Reading a minibinder interface on a PaaI family thioesterase

The starting design is a 74-residue minibinder that lays one strand alongside a strand of its target, a PaaI family thioesterase from Paracoccaceae, and rests two helices on the neighbouring surface.

Target sequence: MSNRSLTGQIDFDVTGVNAQEARGEMPVGPGILNPFGTIHAGALVWFADVIATNLVLGGEQPQEDMDSFPVAVTLNAQLLKNRRDGVLSATARWLRKGRRISTVRTQVCDADGVMLLDLTSTHITARPA

Starting binder sequence: HVERYRFDAVHRADDGSDLRYVIDVVLRDDHVSITITAERGYPSLGALLFAFFRSPEAQERPAEPFQRAFARLQ

Modelled complex:
């Protein structure tokens, strides 16, 4: 089952999660293009945000009765390049993994390894110190 | 040359509460920086940002220049 967004028709996959990183892939399709025919800034940031959140979740599926779903307080996005087609990859890694507050860096690249987005996000994780 | 934009926005949750958040955008010749900060934690700030840029509120503010700037990055 693909990890599909119901808003803006973003379609991407989370392709791997382990203790050190989370990865995903997003094809560049019509649902994420701006009127200029390139990728919408919000779609890029959302894709990276989901991959970062999956790292924080450690591969657990979100559930309504989950005791402590992680939340974010800030994102900083450096939007560096754009594309009109292809498949993008995201890799999220810890900058700092705390018991309550963690910082994640997520990079989105094209198939040639060119970085389109560098995202830093701060998450409140639910396990008490 | 540098341009800066700030958007103060409110997301209305299903429980009737409001979440205030700020989007700061810095345009430079060769990249765009976006920071979103919420007054309290939220499950997906990226989804909130994406929804904001597509909202009528964003259309009525000068949000289009920075989306145009990003659209044209090489």

The binder's third strand and the loop after it, from V32 to Y42, form backbone hydrogen bonds with the target between L79 and A72. The binder's first helix lies against the target helix carrying G42, V45, W46 and D49, while its second helix reaches the target loops around F36 and N82.

Every structure and binding effect described here is computed, not measured. Each variant is built on the baseline, the best design so far, and compared with it. Edits carry forward only when a variant becomes the new baseline, and edited residues always belong to the binder.

What does G41L do to a loop glycine that only grazes target V71, A72 and V73?

Result: The edit is predicted to diminish binding. Leucine packs against target V71 and I124, but binder Y42 loses its backbone hydrogen bond to target A72. Glycine may allow a loop shape that keeps this bond in place.

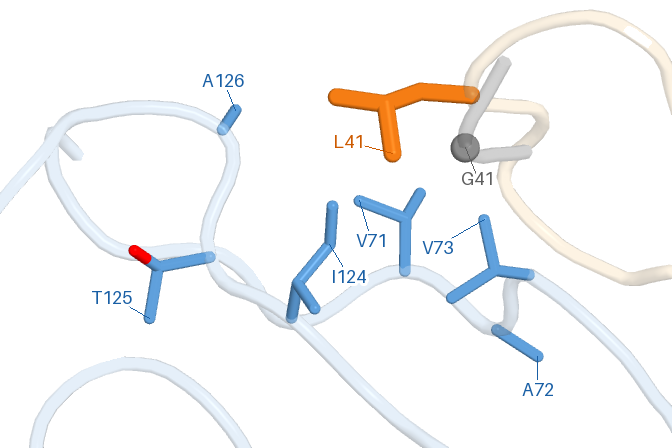
G41L near target V71, A72, V73 and I124, with the old side chain in gray, the new one in orange and target residues in blue. Throughout, dashed lines are the polar contacts of just the one model drawn; a bond that most other predictions lack is treated as absent in the text.

In the third strand, I36 pairs with and rests against target L75, and its backbone also bonds to target T74. How does I36M fare?

Result: Predicted binding stays about the same. Methionine keeps the interactions with L75, although binder positions 36 and 37 lose their hydrogen bonds to T74. Either hydrophobic side chain seems adequate here.

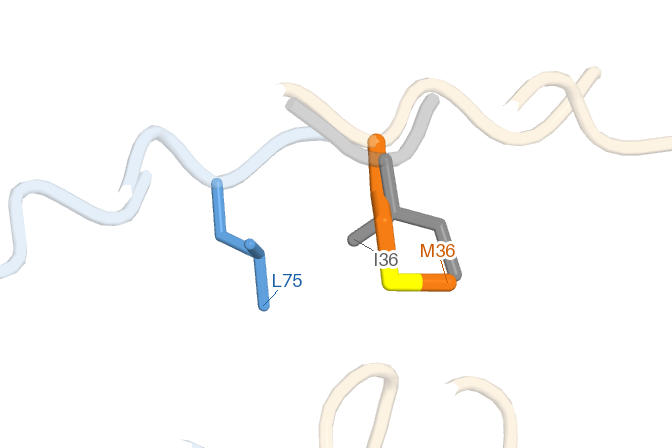
I36M beside target L75.

What about L73I, in the second helix, where leucine touches target L80 and K81?

Result: The variant is expected to bind much as the baseline does. Isoleucine, which branches closer to the backbone, keeps only the K81 contact, suggesting that touching L80 from here adds little.

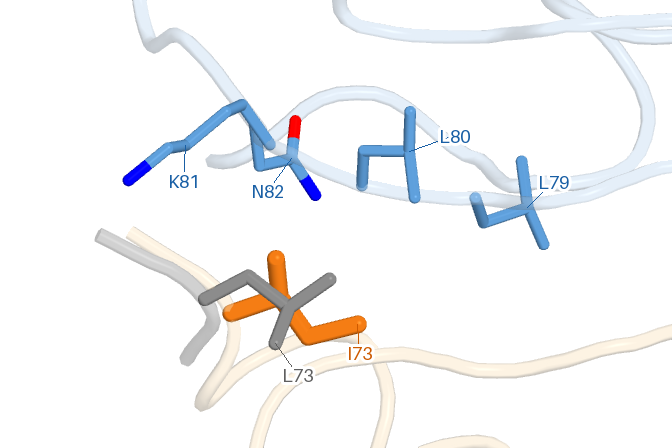
L73I with target L79, L80, K81 and N82.

The binder's loop residue P43 sits against target F69 and V71. What follows from P43E?

Result: Modelled binding hardly moves. Glutamate gives up V71 but still meets F69, perhaps through the nonpolar stretch of its side chain. The proline ring appears dispensable.

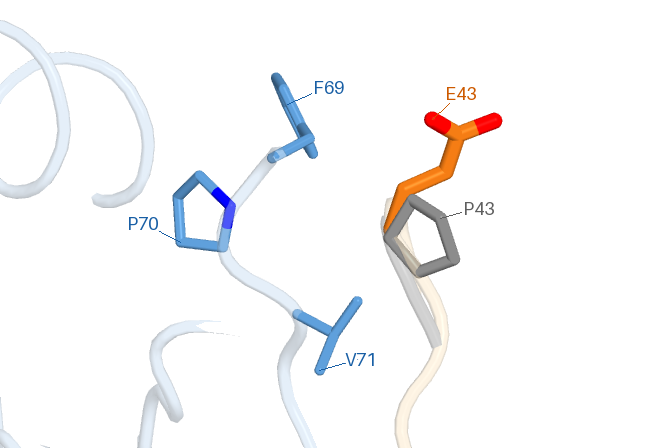
P43E with target F69, P70 and V71.

Binder T37 hydrogen-bonds to target T74, and binder Y42 pairs through its backbone with target A72. What happens when T37I and Y42M come together?

Result: The pair is predicted to diminish binding. M42 keeps the backbone bond, while I37, lacking a hydroxyl, simply leans on T74. Binder I36 also loses its bond to T74, and binder P43 leaves target V71. Either edit could be responsible.

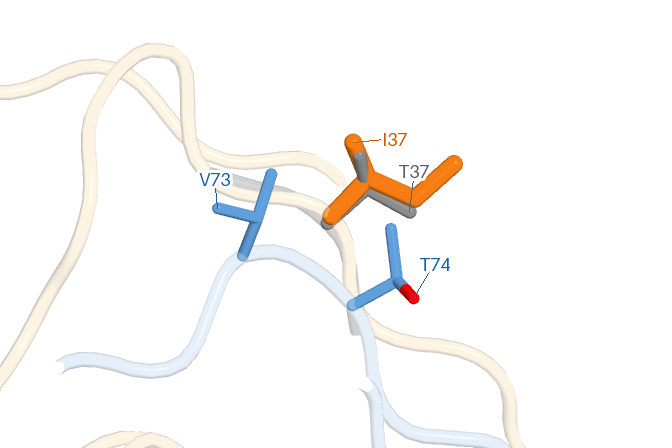
T37I beside target V73 and T74.

How does I34L affect a strand position that pairs with target A77 and nestles against target L79?

Result: Computed binding is essentially unchanged. The L79 contact goes and the backbone bond remains, so the pairing may matter more here than the exact side-chain shape.

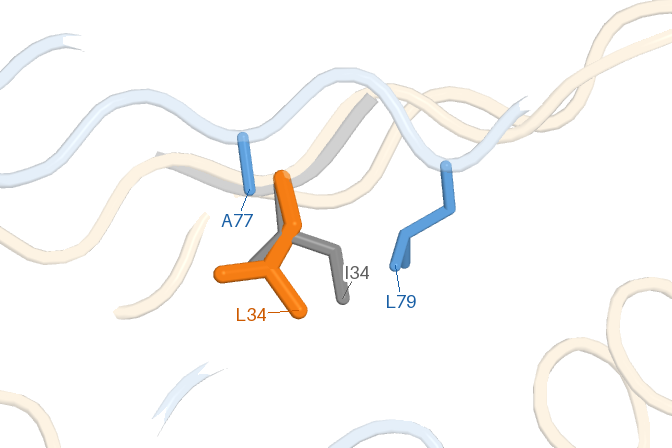
I34L with target A77 and L79.

In the binder's first helix, F50 spreads across target G8, I10, H40, G42, A43 and W46. What is the effect of F50L?

Result: This edit is predicted to boost binding, and the variant becomes the baseline. Leucine touches target L6, I10, G42 and W46. Meanwhile binder Q67, in the second helix, now meets target H40 and hydrogen-bonds to the backbone of target A41. A smaller hydrophobic side chain may let both helices settle more comfortably. The binder's hydrogen bonds to target T74 and its P43 contact with target V71 disappear, so losing these need not be harmful overall.

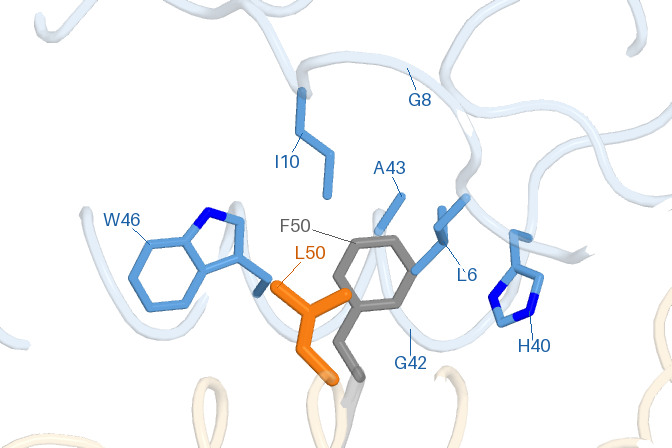
F50L among target L6, G8, I10, H40, G42, A43 and W46.

Binder H31 hydrogen-bonds to target Q78 and touches L80, while the binder's last residue, Q74, brushes target K81. What do H31M and Q74E do together?

Result: They leave predicted binding about level. M31 lies against target Q78 and L80. E74 contacts target T38, makes a backbone hydrogen bond with R83 and forms a salt bridge with R84, but binder Q67 loses target H40 and A41. Gains and losses may cancel, or a salt bridge at a mobile chain end may be worth little.

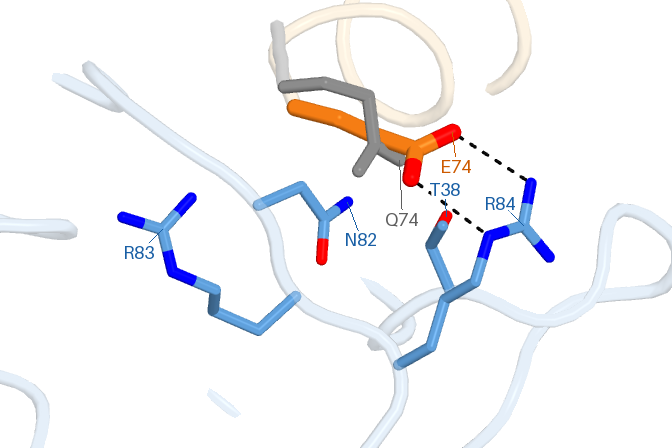
Q74E with target T38, N82, R83 and R84.

F53, in the binder's first helix, touches target H40 and G42, whereas F66, in its second, has no lasting target contact. How does a variant with F53L and F66T compare?

Result: Together the edits are predicted to boost binding, and both enter the baseline. L53 keeps H40, and T66 comes just within reach of target A41. The binder also regains its hydrogen bonds to target T74 and its P43 contact with target V71. Shedding aromatic bulk may improve how the helices sit, though neither edit can be credited alone.

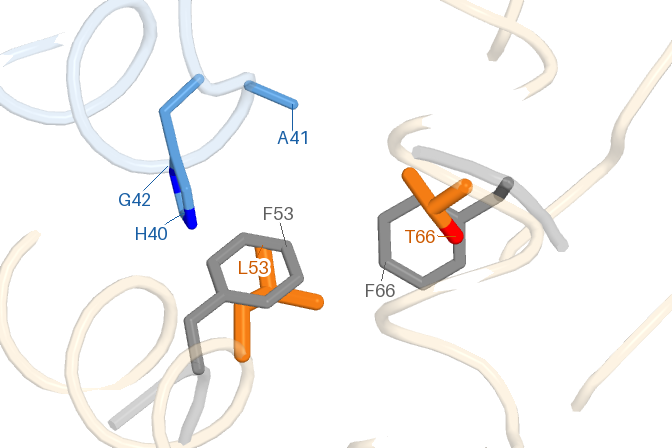
F53L and F66T near target H40, A41 and G42.

Binder V32 both pairs with and packs against target L79, and binder Y42 pairs with target A72. What comes of V32D with Y42V?

Result: This combination is predicted to diminish binding. Both backbone bonds survive, but D32 no longer packs against L79, binder S33 loses its bond to target Q78, and contacts shift around target W46. Aspartate is a poor partner for leucine and a poor strand former, which is a plausible cause, although Y42V may contribute.

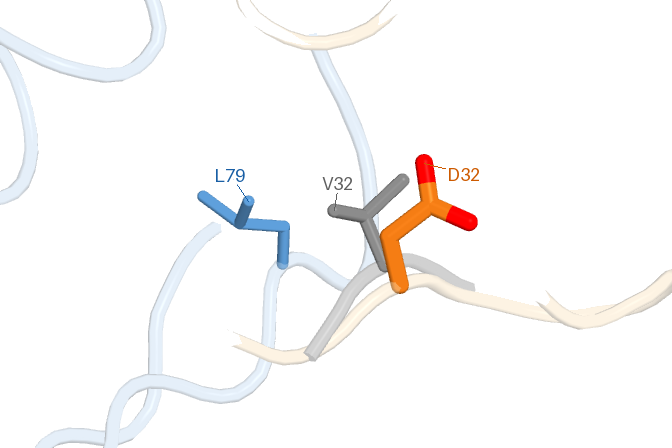
V32D beside target L79.

Binder L49 rests on target V45, while binder L73 touches target L80 and K81 and shares a backbone bond with N82. What if both turn aromatic, through L49F and L73Y?

Result: The larger residues are predicted to diminish binding. They keep the old contacts, with F49 adding target G42 and Y73 adding target L79, while the binder's bonds to target T74 and its P43 contact with target V71 drop away. F50L tolerates those same losses, so the contacts do not settle the cause. One or both rings may crowd the interface.

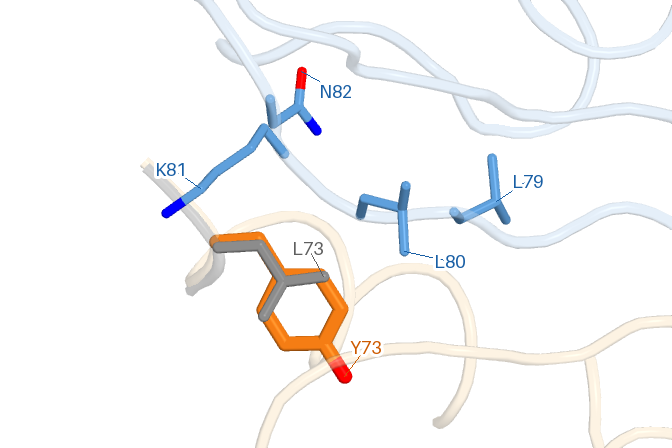
L73Y with target L79, L80, K81 and N82.

Binder G41 still lightly touches target V71, A72 and V73. What does G41L do on the present baseline?

Result: Again it is predicted to diminish binding. Leucine now reaches target M66, V73 and I124, and the binder loses its hydrogen bonds to target T74 and A72. The broken A72 bond is common to both G41L variants, which supports a role for glycine in shaping the loop.

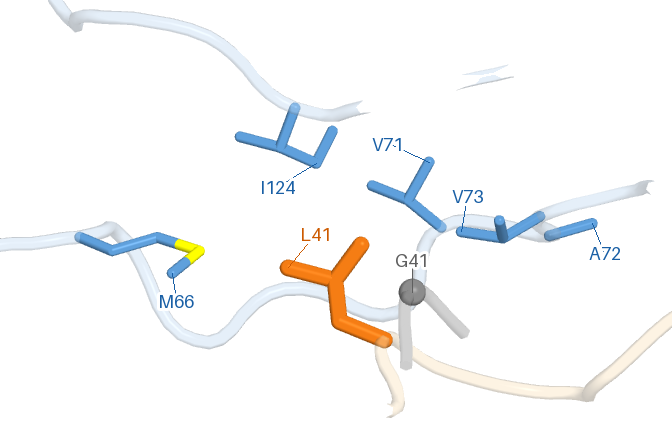
G41L among target M66, V71, A72, V73 and I124.

The backbone of binder G46 hydrogen-bonds to target D49, and binder L50 contacts target I10, G42 and W46. How do G46R and L50T fare?

Result: The two are predicted to diminish binding, even though R46 forms a salt bridge with D49 and touches target W46 and V50. T50 bonds to the G42 backbone and keeps W46 but loses I10. Binder S44 loses its D49 bond, and binder L53 moves from target H40 to A41. Arginine may be too large where the helices approach closely, or threonine too small and polar for its patch.

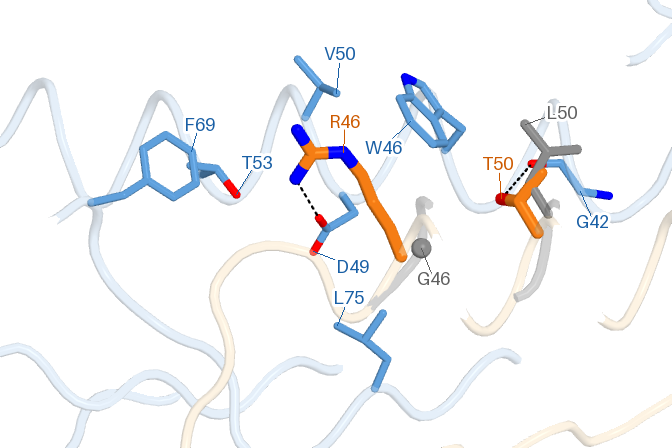
G46R and L50T with target G42, W46, D49 and V50.

In the second helix, Q67 contacts target N34, F36 and H40, hydrogen-bonding to H40 and to the A41 backbone. What does Q67D bring?

Result: The edit is predicted to boost binding and joins the baseline. Aspartate keeps only the N34 and F36 contacts, while binder F70 gains target I39. The lost hydrogen bonds make this hard to explain from contacts alone, but a shorter side chain may let F70 sit more snugly.

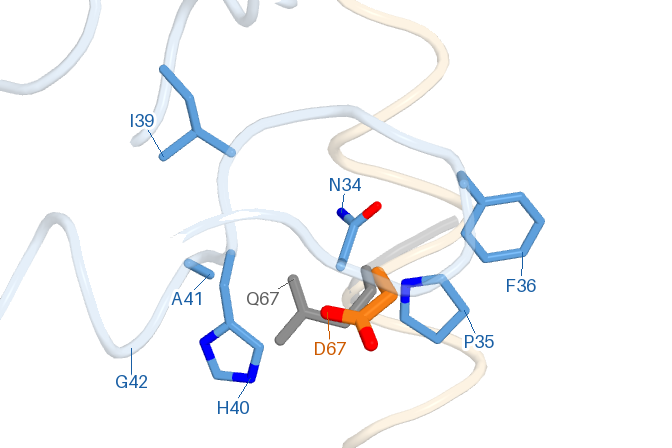
Q67D among target N34, F36, I39, H40 and A41.

The binder's loop residue S44 hydrogen-bonds to target D49. What is the effect of S44D?

Result: Little changes in predicted binding. The bond disappears and the two aspartates hardly meet. The serine's bond seems to contribute little, and the like charges may stay far enough apart to avoid a penalty.

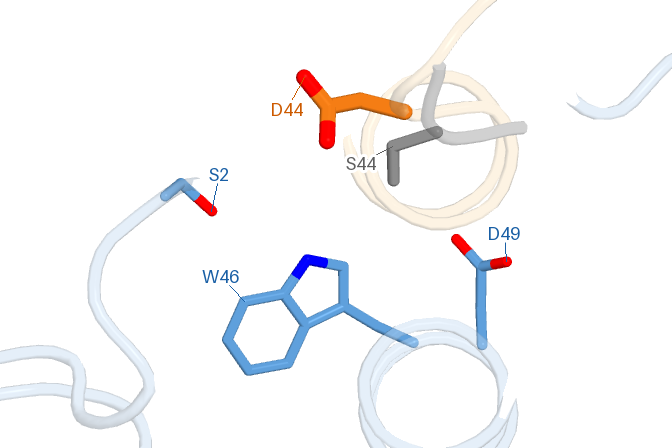
S44D with target S2, W46 and D49.

V22, in the binder's second strand, makes no consistent target contact, and E64, in its second helix, skims target F36. What about V22T with E64L?

Result: The variant is expected to bind about as well as the baseline. T22 stays off the interface and L64 packs against F36. Extra hydrophobic contact there brings no evident benefit, at least in this pairing.

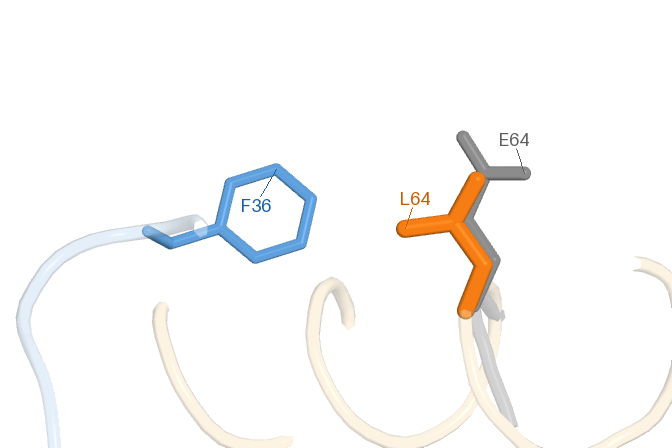
E64L beside target F36.

Binder F70 sits among target I39, A41, L44, L79, K81 and N82, with a backbone hydrogen bond to N82. How does F70W compare?

Result: It is predicted to diminish binding greatly. Tryptophan hydrogen-bonds to the I39 backbone but loses the packing against I39 and A41 and the bond to N82, and binder L73 leaves target K81. This largely hydrophobic pocket probably fits phenylalanine too closely to accept a larger ring system.

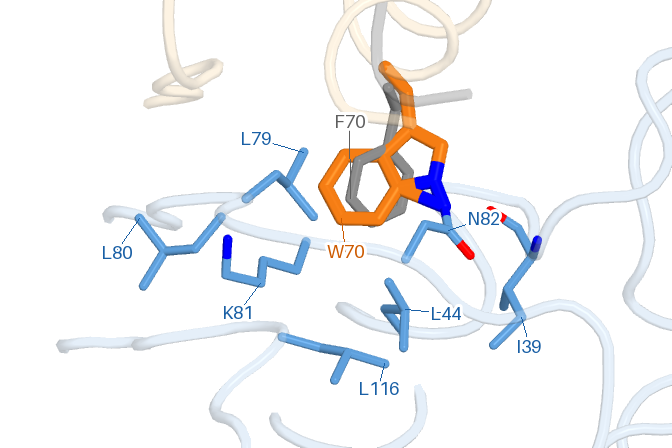
F70W among target I39, L44, L79, K81 and N82.

What does L49T do in the first helix, where leucine touches target V45?

Result: Modelled binding holds roughly steady. Threonine still meets V45, perhaps through its methyl group, so a modest contact appears sufficient.

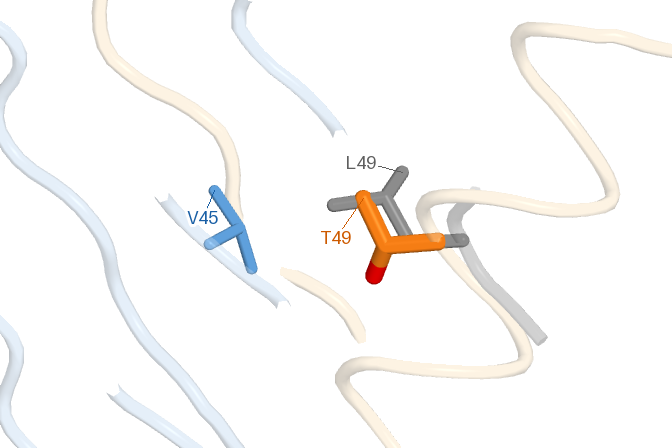
L49T beside target V45.

The best design overall carries F50L, F53L, F66T and Q67D. Together these edits are predicted to boost binding greatly over the start, and the interface is modelled with confidence.

Final binder sequence: HVERYRFDAVHRADDGSDLRYVIDVVLRDDHVSITITAERGYPSLGALLLAFLRSPEAQERPAEPTDRAFARLQ

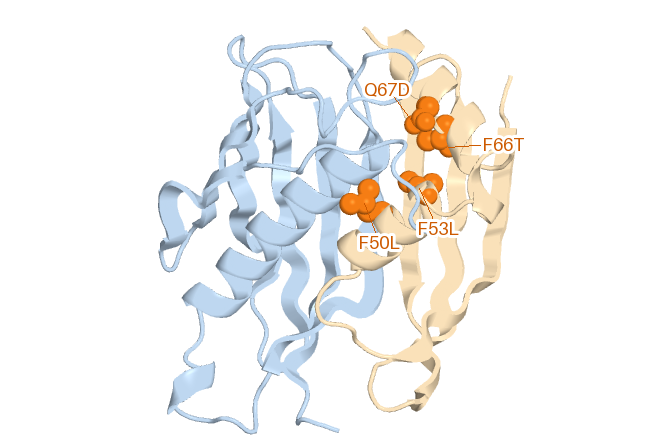
The whole final complex, with the target in pale blue, the binder in pale orange and the side chains that differ from the start as orange spheres.

The predictions favor a binder that pairs with the target strand from A72 to L79 through the backbones of binder positions 32, 34, 36, 38 and 42. Hydrophobic side chains suit positions 32, 34 and 36, with some freedom of shape at the latter two, and glycine is preferred to leucine at 41. Binder L45 also lies across this strand, though no variant tests it.

On the binder's helices, the predictions favor moderate size: leucine over phenylalanine at 50, leucine at 53 together with threonine at 66, and aspartate over glutamine at 67. Position 70 is best served by phenylalanine, seated among target I39, A41, L44 and L79. Binder positions 43, 44, 49 and 73 tolerate the single edits tried.

The clearest thing to avoid is tryptophan at 70. The predictions also disfavor the pairs T37I with Y42M, V32D with Y42V, L49F with L73Y, and G46R with L50T, without singling out either member. Across these variants, predicted binding appears to depend more on intact strand pairing and side chains that fit the available space than on added bulk or salt bridges.